Nanobody designs against a bacterial DUF2283 domain-containing protein

Target sequence: MNISYDKQADAMYIRFQEDKVEKTIKIQEGIIIDINSNGNLLGIELLDVSLKMPLESLSHIGFDFPIEKHKTLTSA

Starting nanobody (both chains numbered sequentially): QVQLVESGGGLVQAGASLRLSCAASGSDSNASVVSVGWYRQAPGKQRELVAAITDRSGRTNYADSVKGRFTISRDRAKNMVYLQMNSLKPEDTAVYYCNFVLRVHGGFEKSWGQGTQVTVSS

In silico complex, binder last:
């Protein structure tokens, strides 16, 4: 997962995976998603980021993954 | 790919006005453009942002040194970007570069022109 911010554009891109973009969908004003041919999420583009959040919030990113509890379950 | 060609530079006297133009060409520019702008680089100095405008919202951003004197604009139909420079000062002397910020998979990419010289004499 990669997060980039361009100060000139006041725009952020959150990349979840590398693949060819099949479709770009505007969810709402300044929130756009990229999906591949299988409908899988590739990335999210945020525009006018400074109008949507304090830029200081970008200095602190928490990432919480749940710990697998029941390892006897198959992942397939 | 986007190709950018600047024009409109030249030698002018302090207090004069000048209008820079940037012609954009190539495929895919409409779907990918996030921001357009102008940078400048004076001899011995780093390239600095002068003016930018966001593609979607049209919000402008100017360097403090040019606020109130310079105006960026864009003509989407002609795929042109302009910089109107009024009340020019010798300190504005630099090579001016047009810039497009393009959305690419995994982030943003900047495309640059070759630059146009602006010289302001006292």
């Amino acid at each position: 997962m990669n997060i980039s911010y361009d100060k000139q554009a006041d725009a952020m891109y959150i990349r979840f995976q590398e693949d060819k973009v099949e479709k770009t969908i505007k969810i709402q004003e300044g929130i756009i998603i990229d999906i591949n041919s299988n409908g899988n999420l590739l990335g999210i583009e945020l525009l006018d980021v400074s109008l949507k959040m304090p830029l200081e919030s970008l200095s602190h990113i928490g990432f919480d993954f749940p710990i697998e509890k029941h390892k006897t379950l198959t992942s397939a | 790919q986007v190709q950018l060609v600047e024009s409109g530079g030249g030698l002018v006297q302090a207090g004069a006005s000048l209008r820079l133009s940037c012609a954009a060409s190539g495929s895919d520019s409409n779907a990918s453009v996030v921001s357009v702008g102008w940078y400048r680089q004076a001899p011995g100095k780093q390239r600095e942002l002068v003016a930018a405008i966001t593609d979607r919202s049209g919000r402008t951003n100017y360097a403090d040194s040019v606020k109130g004197r310079f105006t960026i604009s864009r003509d989407r139909a002609k795929n042109m970007v302009y910089l109107q420079m009024n009340s020019l000062k010798p300190e504005d002397t630099a090579v001016y570069y047009c810039n497009f910020v393009l959305r690419v998979h995994g982030g943003f990419e900047k495309s640059w022109g070759q630059g146009t010289q602006v010289t302001v004499s006292s």

All structures and effects on binding described here came from prediction, and none was measured.

Design 1. The replacement Gly107→Tyr, in the nanobody's CDR3, was predicted to be neutral. The starting nanobody had no reliable placement on the target, and adding an aromatic ring to this loop did not supply one. The starting sequence remained the baseline.

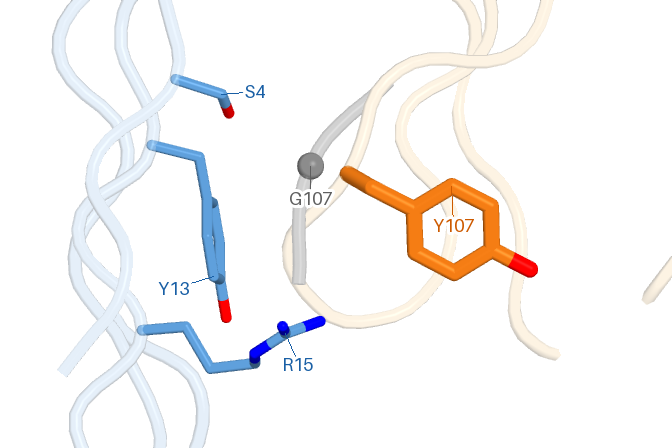
Gly107→Tyr with target Ser4, Tyr13 and Arg15, showing the old side chain in gray, the new one in orange and target residues in blue. Here and below, any dashes link polar atoms that lie close in one sampled model; only those that persist from model to model count as bonds in the text.

Design 2. With Arg59→Ser in CDR2, the nanobody scored about level with the baseline. The small serine grazed target Leu51, whereas the arginine could not be placed with any certainty. So light a touch apparently added little, and Arg59 stayed.

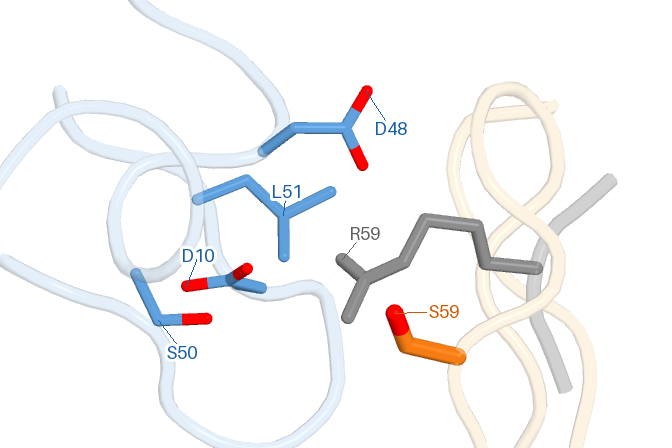
Arg59→Ser with target Asp10, Asp48, Ser50 and Leu51.

Design 3. His105→Arg in CDR3 left the nanobody about as likely to bind, by the model. Arginine offered a longer reach and a more dependable positive charge, but the complex was uncertain with either residue. The histidine was retained.

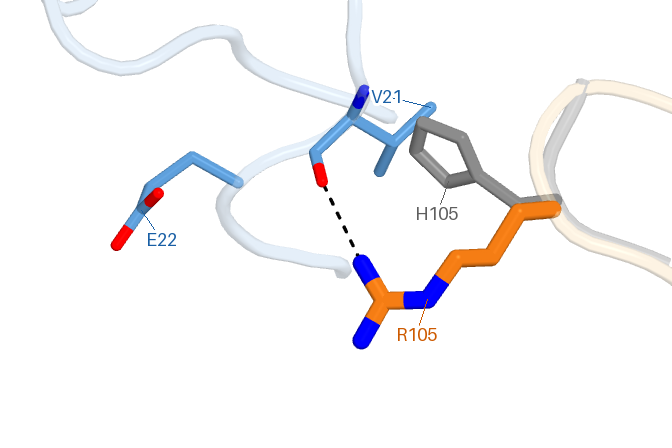
His105→Arg with target Val21 and Glu22, the old binder overlaid on the new pose.

Design 4. Phe108→Met, also in CDR3, was neither superior nor inferior by the score. A flexible hydrophobic chain took the place of a rigid ring, and the way the two proteins met stayed unresolved. The replacement was dropped.

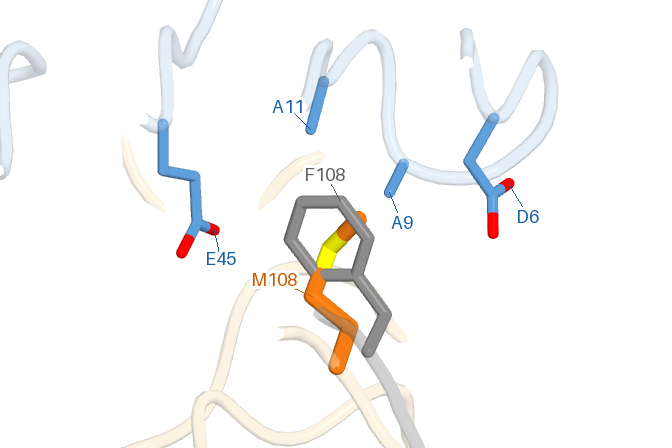
Phe108→Met with target Asp6, Ala9, Ala11 and Glu45, the old binder overlaid on the new pose.

Design 5. Replacing a charged CDR3 residue with a branched hydrophobic one, Arg103→Ile, had no appreciable predicted effect. Neither version had a trustworthy position on the target, so no contacts could be compared. Arg103 was kept.

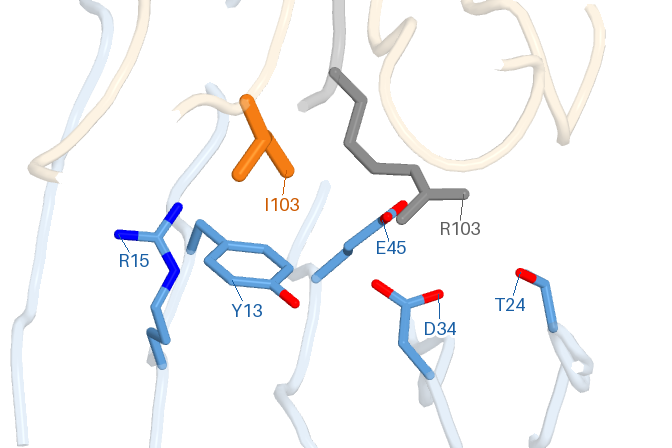
Arg103→Ile with target Tyr13, Arg15, Thr24, Asp34 and Glu45.

Design 6. Ser35→Ala in CDR1 scored much the same as the baseline. It removed a hydroxyl able to form hydrogen bonds, but with the nanobody still undocked in any convincing way, the result said little about that group's value. The baseline did not change.

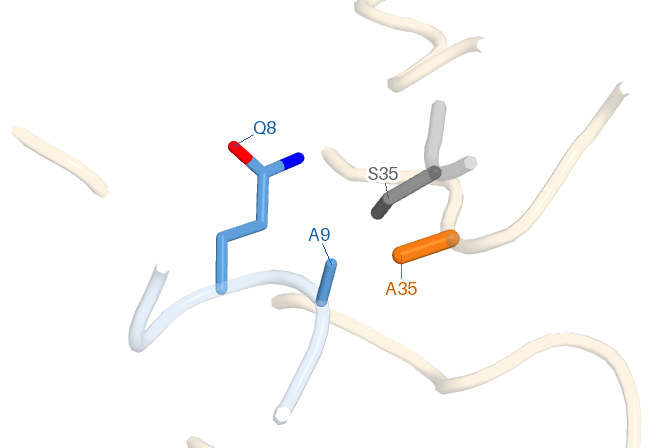
Ser35→Ala with target Gln8 and Ala9.

Design 7. Arg103→Val in CDR3 was predicted to be neutral. Like isoleucine, the smaller valine left the placement in doubt, which suggested that hydrophobic character here was not enough to anchor the loop. The starting sequence was still the baseline.

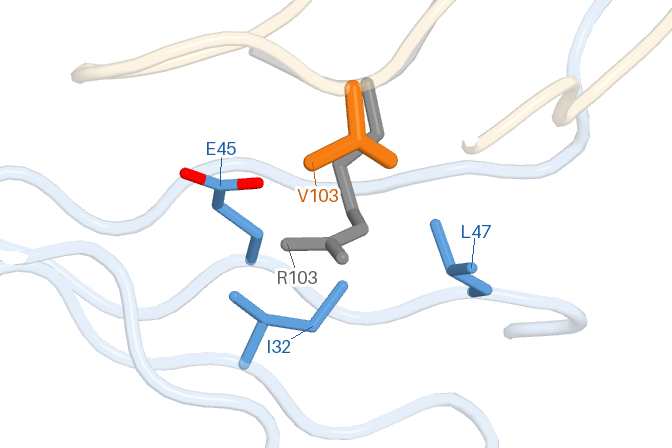
Arg103→Val with target Ile32, Glu45 and Leu47, the old binder overlaid on the new pose.

Design 8. Gly106→Gln in CDR3 was predicted to strengthen binding, and it became the baseline. Where the glycine version had no settled position, the glutamine lay against target Tyr13, Arg15 and Val21 and hydrogen-bonded to the backbone of target Gln17, Asp19 and Leu42. A glutamine amide can both donate and accept hydrogen bonds, at the end of a chain long enough to reach past neighboring side chains. It probably gave the loop an anchor that glycine could not provide.

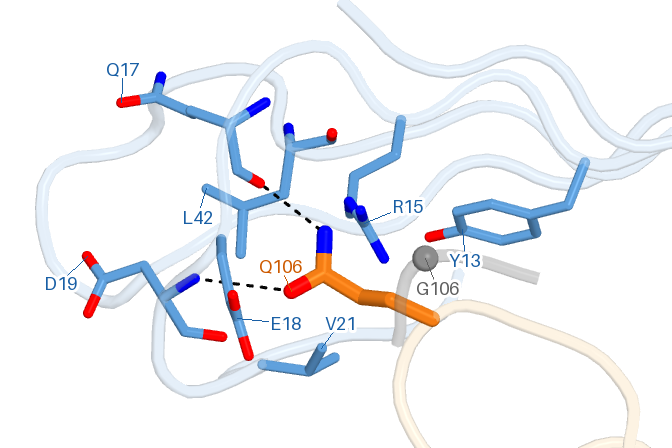
Gly106→Gln with target Tyr13, Arg15, Gln17, Glu18, Asp19, Val21 and Leu42.

Design 9. The conservative CDR3 replacement Val101→Ile scored on a par with the new baseline. Valine had rested against target Asp6, Gln8 and Ala9, while isoleucine kept only Gln8 and Ala9. Nanobody Lys110 also lost a hydrogen bond to target Gln8. The extra carbon found no new partner, and the lost contacts seemed to matter little. Val101 stayed.

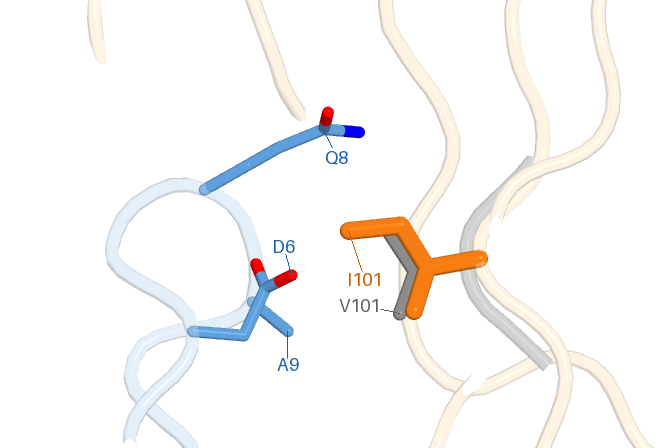
Val101→Ile with target Asp6, Gln8 and Ala9.

Design 10. Gly107→Tyr in CDR3, this time alongside Gln106, made the nanobody far more likely to bind, by the model, and was carried forward. The glycine had only brushed target Tyr13. The tyrosine packed against target Arg15 and Glu18 and hydrogen-bonded to Glu18. Its nanobody neighbors gained too: the Gln106 backbone formed a hydrogen bond to target Arg15, and Phe108 settled against target Asp6. In CDR2, Arg56 gave up its packing on target Glu29 and its salt bridge to Asp48, but also moved clear of the like-charged target Lys52. The same replacement had been neutral in design 1, so its benefit apparently depended on Gln106 first locating the loop. Losing a flexible glycine may have mattered as much as gaining the ring.

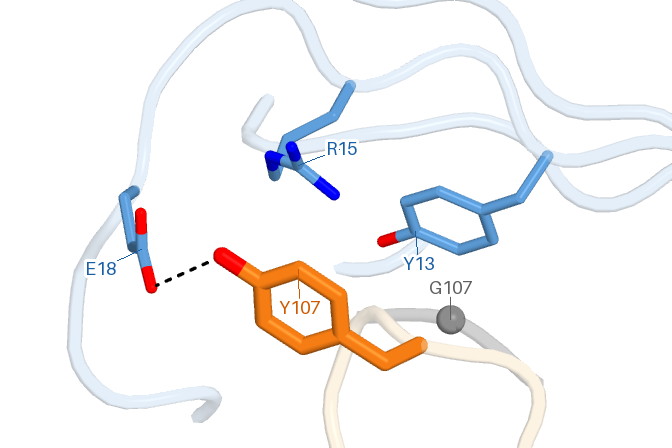
Gly107→Tyr with target Tyr13, Arg15 and Glu18.

Design 11. Gly37→Ile in CDR1 was predicted to be strongly deleterious and was discarded. The glycine had made only a glancing contact with target Gln8. Isoleucine pressed against that residue, and nanobody Leu49 now did so as well. However, nanobody Ser35 lost both its hydrogen bond and its packing with Gln8, and nanobody Val34 came away from target Ala9. The branched side chain probably crowded the space that received Gln8, trading a polar fit for less suitable hydrophobic contact.

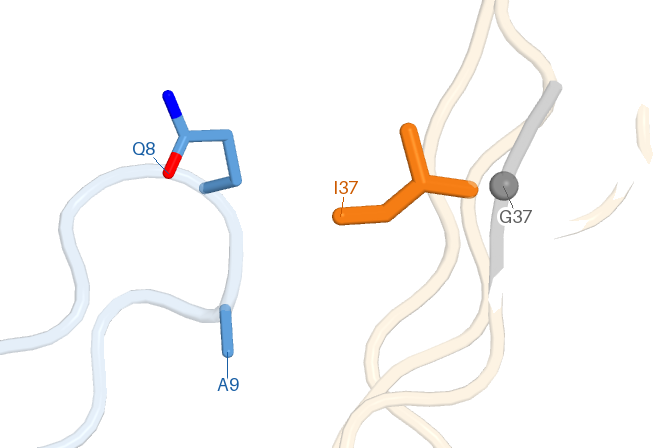
Gly37→Ile with target Gln8 and Ala9.

Design 12. For Arg56→Ser in CDR2, the predicted binding was essentially unchanged. In the baseline, the arginine lay on target Leu47 and near the positive charge of target Lys26. Serine kept the Leu47 contact, removed the likely repulsion and added a hydrogen bond to target Asp48. These contacts looked favorable and did not explain the lack of gain, though the position may simply have been tolerant. Arg56 was retained.

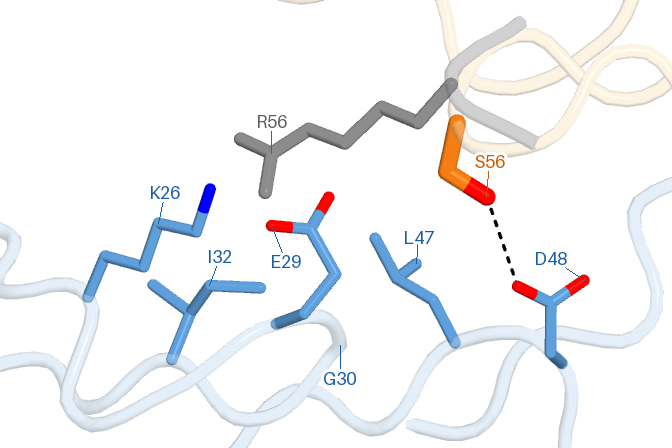
Arg56→Ser with target Lys26, Glu29, Gly30, Ile32, Leu47 and Asp48.

Design 13. Arg103→Lys in CDR3 scored close to the baseline. The arginine had packed against target Tyr13 and Glu45 and formed salt bridges with target Asp34 and Glu45, and lysine reproduced all of this. In the docked complex, a long chain ending in a positive charge seemed sufficient, whichever residue supplied it. The arginine stayed.

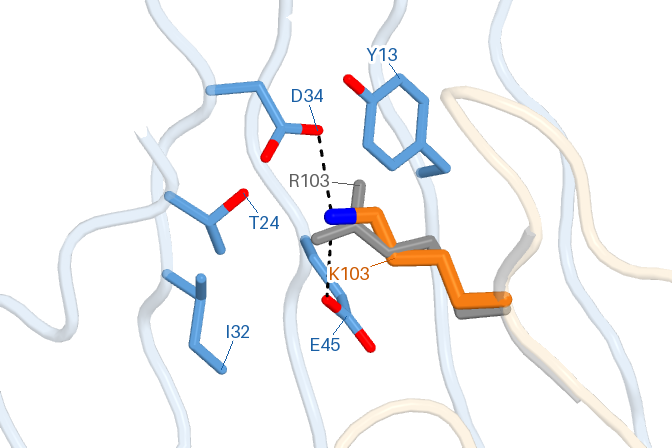
Arg103→Lys with target Tyr13, Thr24, Ile32, Asp34 and Glu45.

Design 14. The CDR1 replacement Val34→Arg was superior by the score and joined the baseline. Valine had sat against target Ala9, whereas arginine reached target Glu45, packing on it and forming a salt bridge. Nanobody Thr54 picked up contact with Ala9, and nanobody Phe108 also came to rest on Glu45, while nanobody Lys110 lost a salt bridge to target Asp6. The gain plausibly came from adding a positive charge beside an acidic patch without leaving Ala9 uncovered.

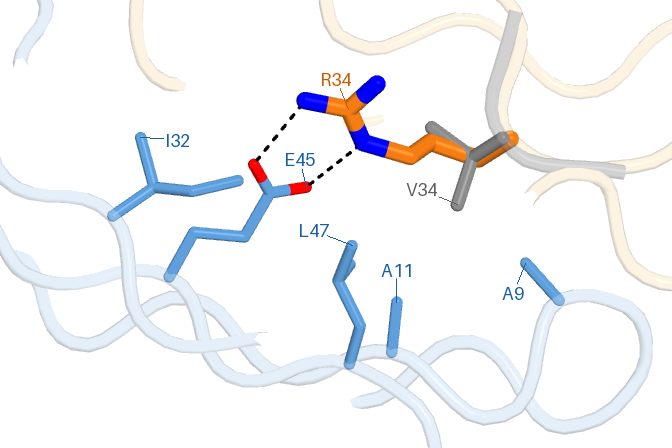
Val34→Arg with target Ala9, Ala11, Ile32, Glu45 and Leu47.

Design 15. Arg34→Gly in CDR1 was predicted to weaken binding, so the arginine was kept. Its packing and salt bridge with target Glu45 disappeared, leaving the glycine in faint contact with target Ala9. Nanobody Thr54 slipped off Ala9 and Phe108 off Glu45, reversing their gains in design 14. A new hydrogen bond from nanobody Ser35 to the backbone of target Gln8 did not compensate. The arginine appeared to support its neighbors' contacts as well as making its own.

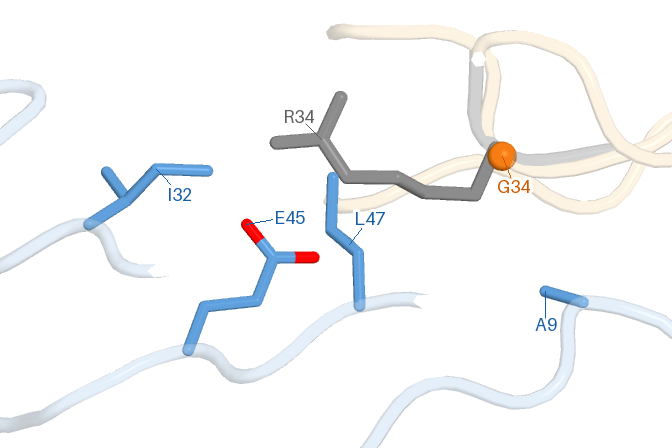
Arg34→Gly with target Ala9, Ile32, Glu45 and Leu47.

Design 16. Arg34→Tyr, at the same CDR1 position, scored far below the baseline and was set aside. The ring packed widely, on target Ala11, Glu45 and Leu47, but a hydrogen bond to Glu45 took the place of the salt bridge. Elsewhere in the nanobody, Arg103 stopped packing on target Glu45, Gln106 left target Val21, and Arg56 lost a salt bridge to target Glu29. Gln106 did gain a hydrogen bond to target Tyr13, and Phe108 reached target Ser4. Lost charge alone could not account for the size of the drop, since glycine was also uncharged and cost less. The rigid ring may have pushed the surrounding loops out of position.

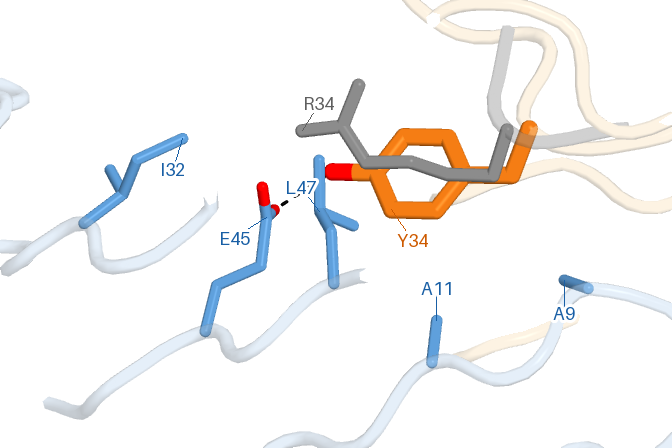
Arg34→Tyr with target Ala9, Ala11, Ile32, Glu45 and Leu47.

Design 17. With Tyr107→Lys in CDR3, the nanobody was about as likely to bind as the baseline, by the model. The tyrosine's packing on target Arg15 and Glu18 and its hydrogen bond to Glu18 were gone, and lysine held no lasting contact with the target. Nanobody Gln106 lost its backbone hydrogen bond to target Arg15 and its packing on Val21, gaining a hydrogen bond to target Tyr13. The contacts did not explain why so much could go at so little cost. Perhaps the main benefit at 107 lay in having a residue less flexible in the backbone than glycine, or perhaps nanobody Arg34 had made those contacts dispensable. Tyr107 remained.

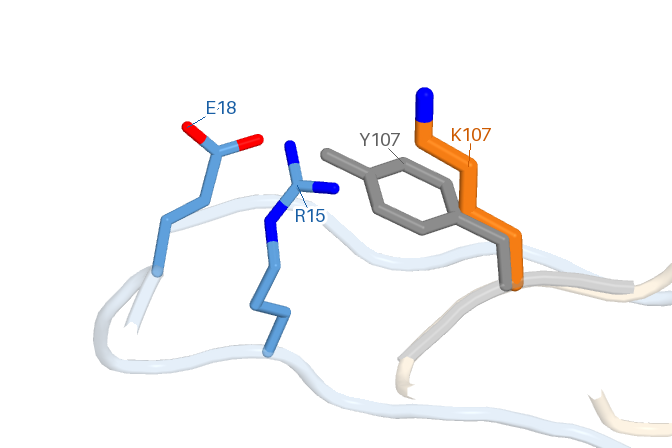
Tyr107→Lys with target Arg15 and Glu18.

Design 18. Arg103→Gly in CDR3 was inferior by the score and was not adopted. Glycine made no stable contact, forfeiting the arginine's packing on target Tyr13 and Glu45 and its salt bridges to target Asp34 and Glu45. Nanobody Thr54 also lost touch with target Ala9. Together with the neutral lysine result, this suggested that the docked loop benefited from a long, positive side chain here. Isoleucine and valine had probably been harmless only because they were tried before there was a defined interface to disrupt.

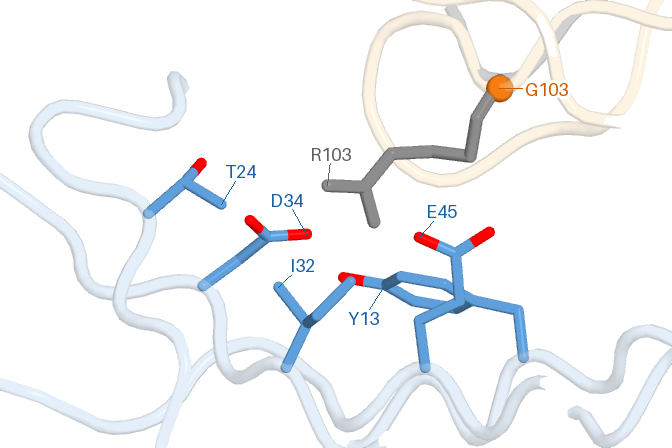
Arg103→Gly with target Tyr13, Thr24, Ile32, Asp34 and Glu45.

The best overall was design 14, which combined Val34→Arg, Gly106→Gln and Gly107→Tyr. It scored far above the starting nanobody, and its interface was predicted with confidence.

Final nanobody sequence: QVQLVESGGGLVQAGASLRLSCAASGSDSNASVRSVGWYRQAPGKQRELVAAITDRSGRTNYADSVKGRFTISRDRAKNMVYLQMNSLKPEDTAVYYCNFVLRVHQYFEKSWGQGTQVTVSS

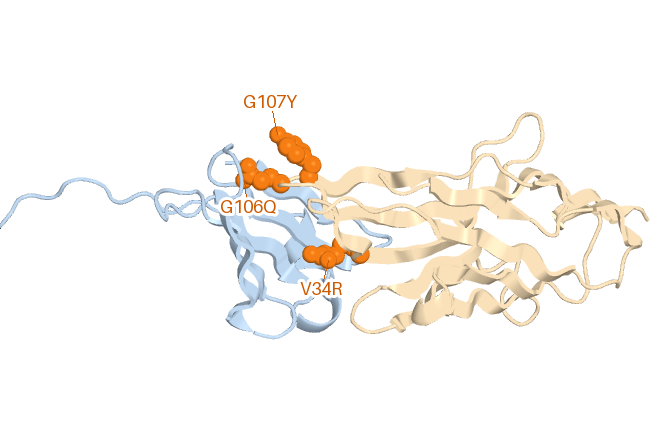
The whole final complex, with the target in pale blue, the nanobody in pale orange and the side chains that differ from the start as orange spheres.

The predictions favored a nanobody anchored through CDR3. Glutamine at 106 supplied a long, neutral, polar side chain that reached the target backbone at Gln17, Asp19 and Leu42. With that in place, tyrosine at 107 was much preferred to glycine, although lysine later did about as well. Nanobody Phe108 covered the target's strands at Asp6, Ala11, Met12, Tyr13 and Glu45, but was never varied in the docked complex.

The acidic patch formed by target Asp34 and Glu45 favored long, positively charged partners: arginine at nanobody position 34, and arginine or lysine at 103. Target Gln8 was best accommodated with glycine left at nanobody position 37, and in the final model it hydrogen-bonded to nanobody Ser35, Tyr39 and Asn99. Beside it, position 101 accepted valine or isoleucine. In CDR2, Arg56 formed salt bridges with target Glu29 and Asp48, and Arg59 with Asp10 and Asp48, though serine had served equally well at 56 in an earlier baseline.

The models argued against glycine at 34, 103, 106 or 107, and most strongly against isoleucine at 37 or tyrosine at 34. Each of those bulky replacements added packing of its own while disturbing polar contacts around it, and each was predicted to weaken binding greatly.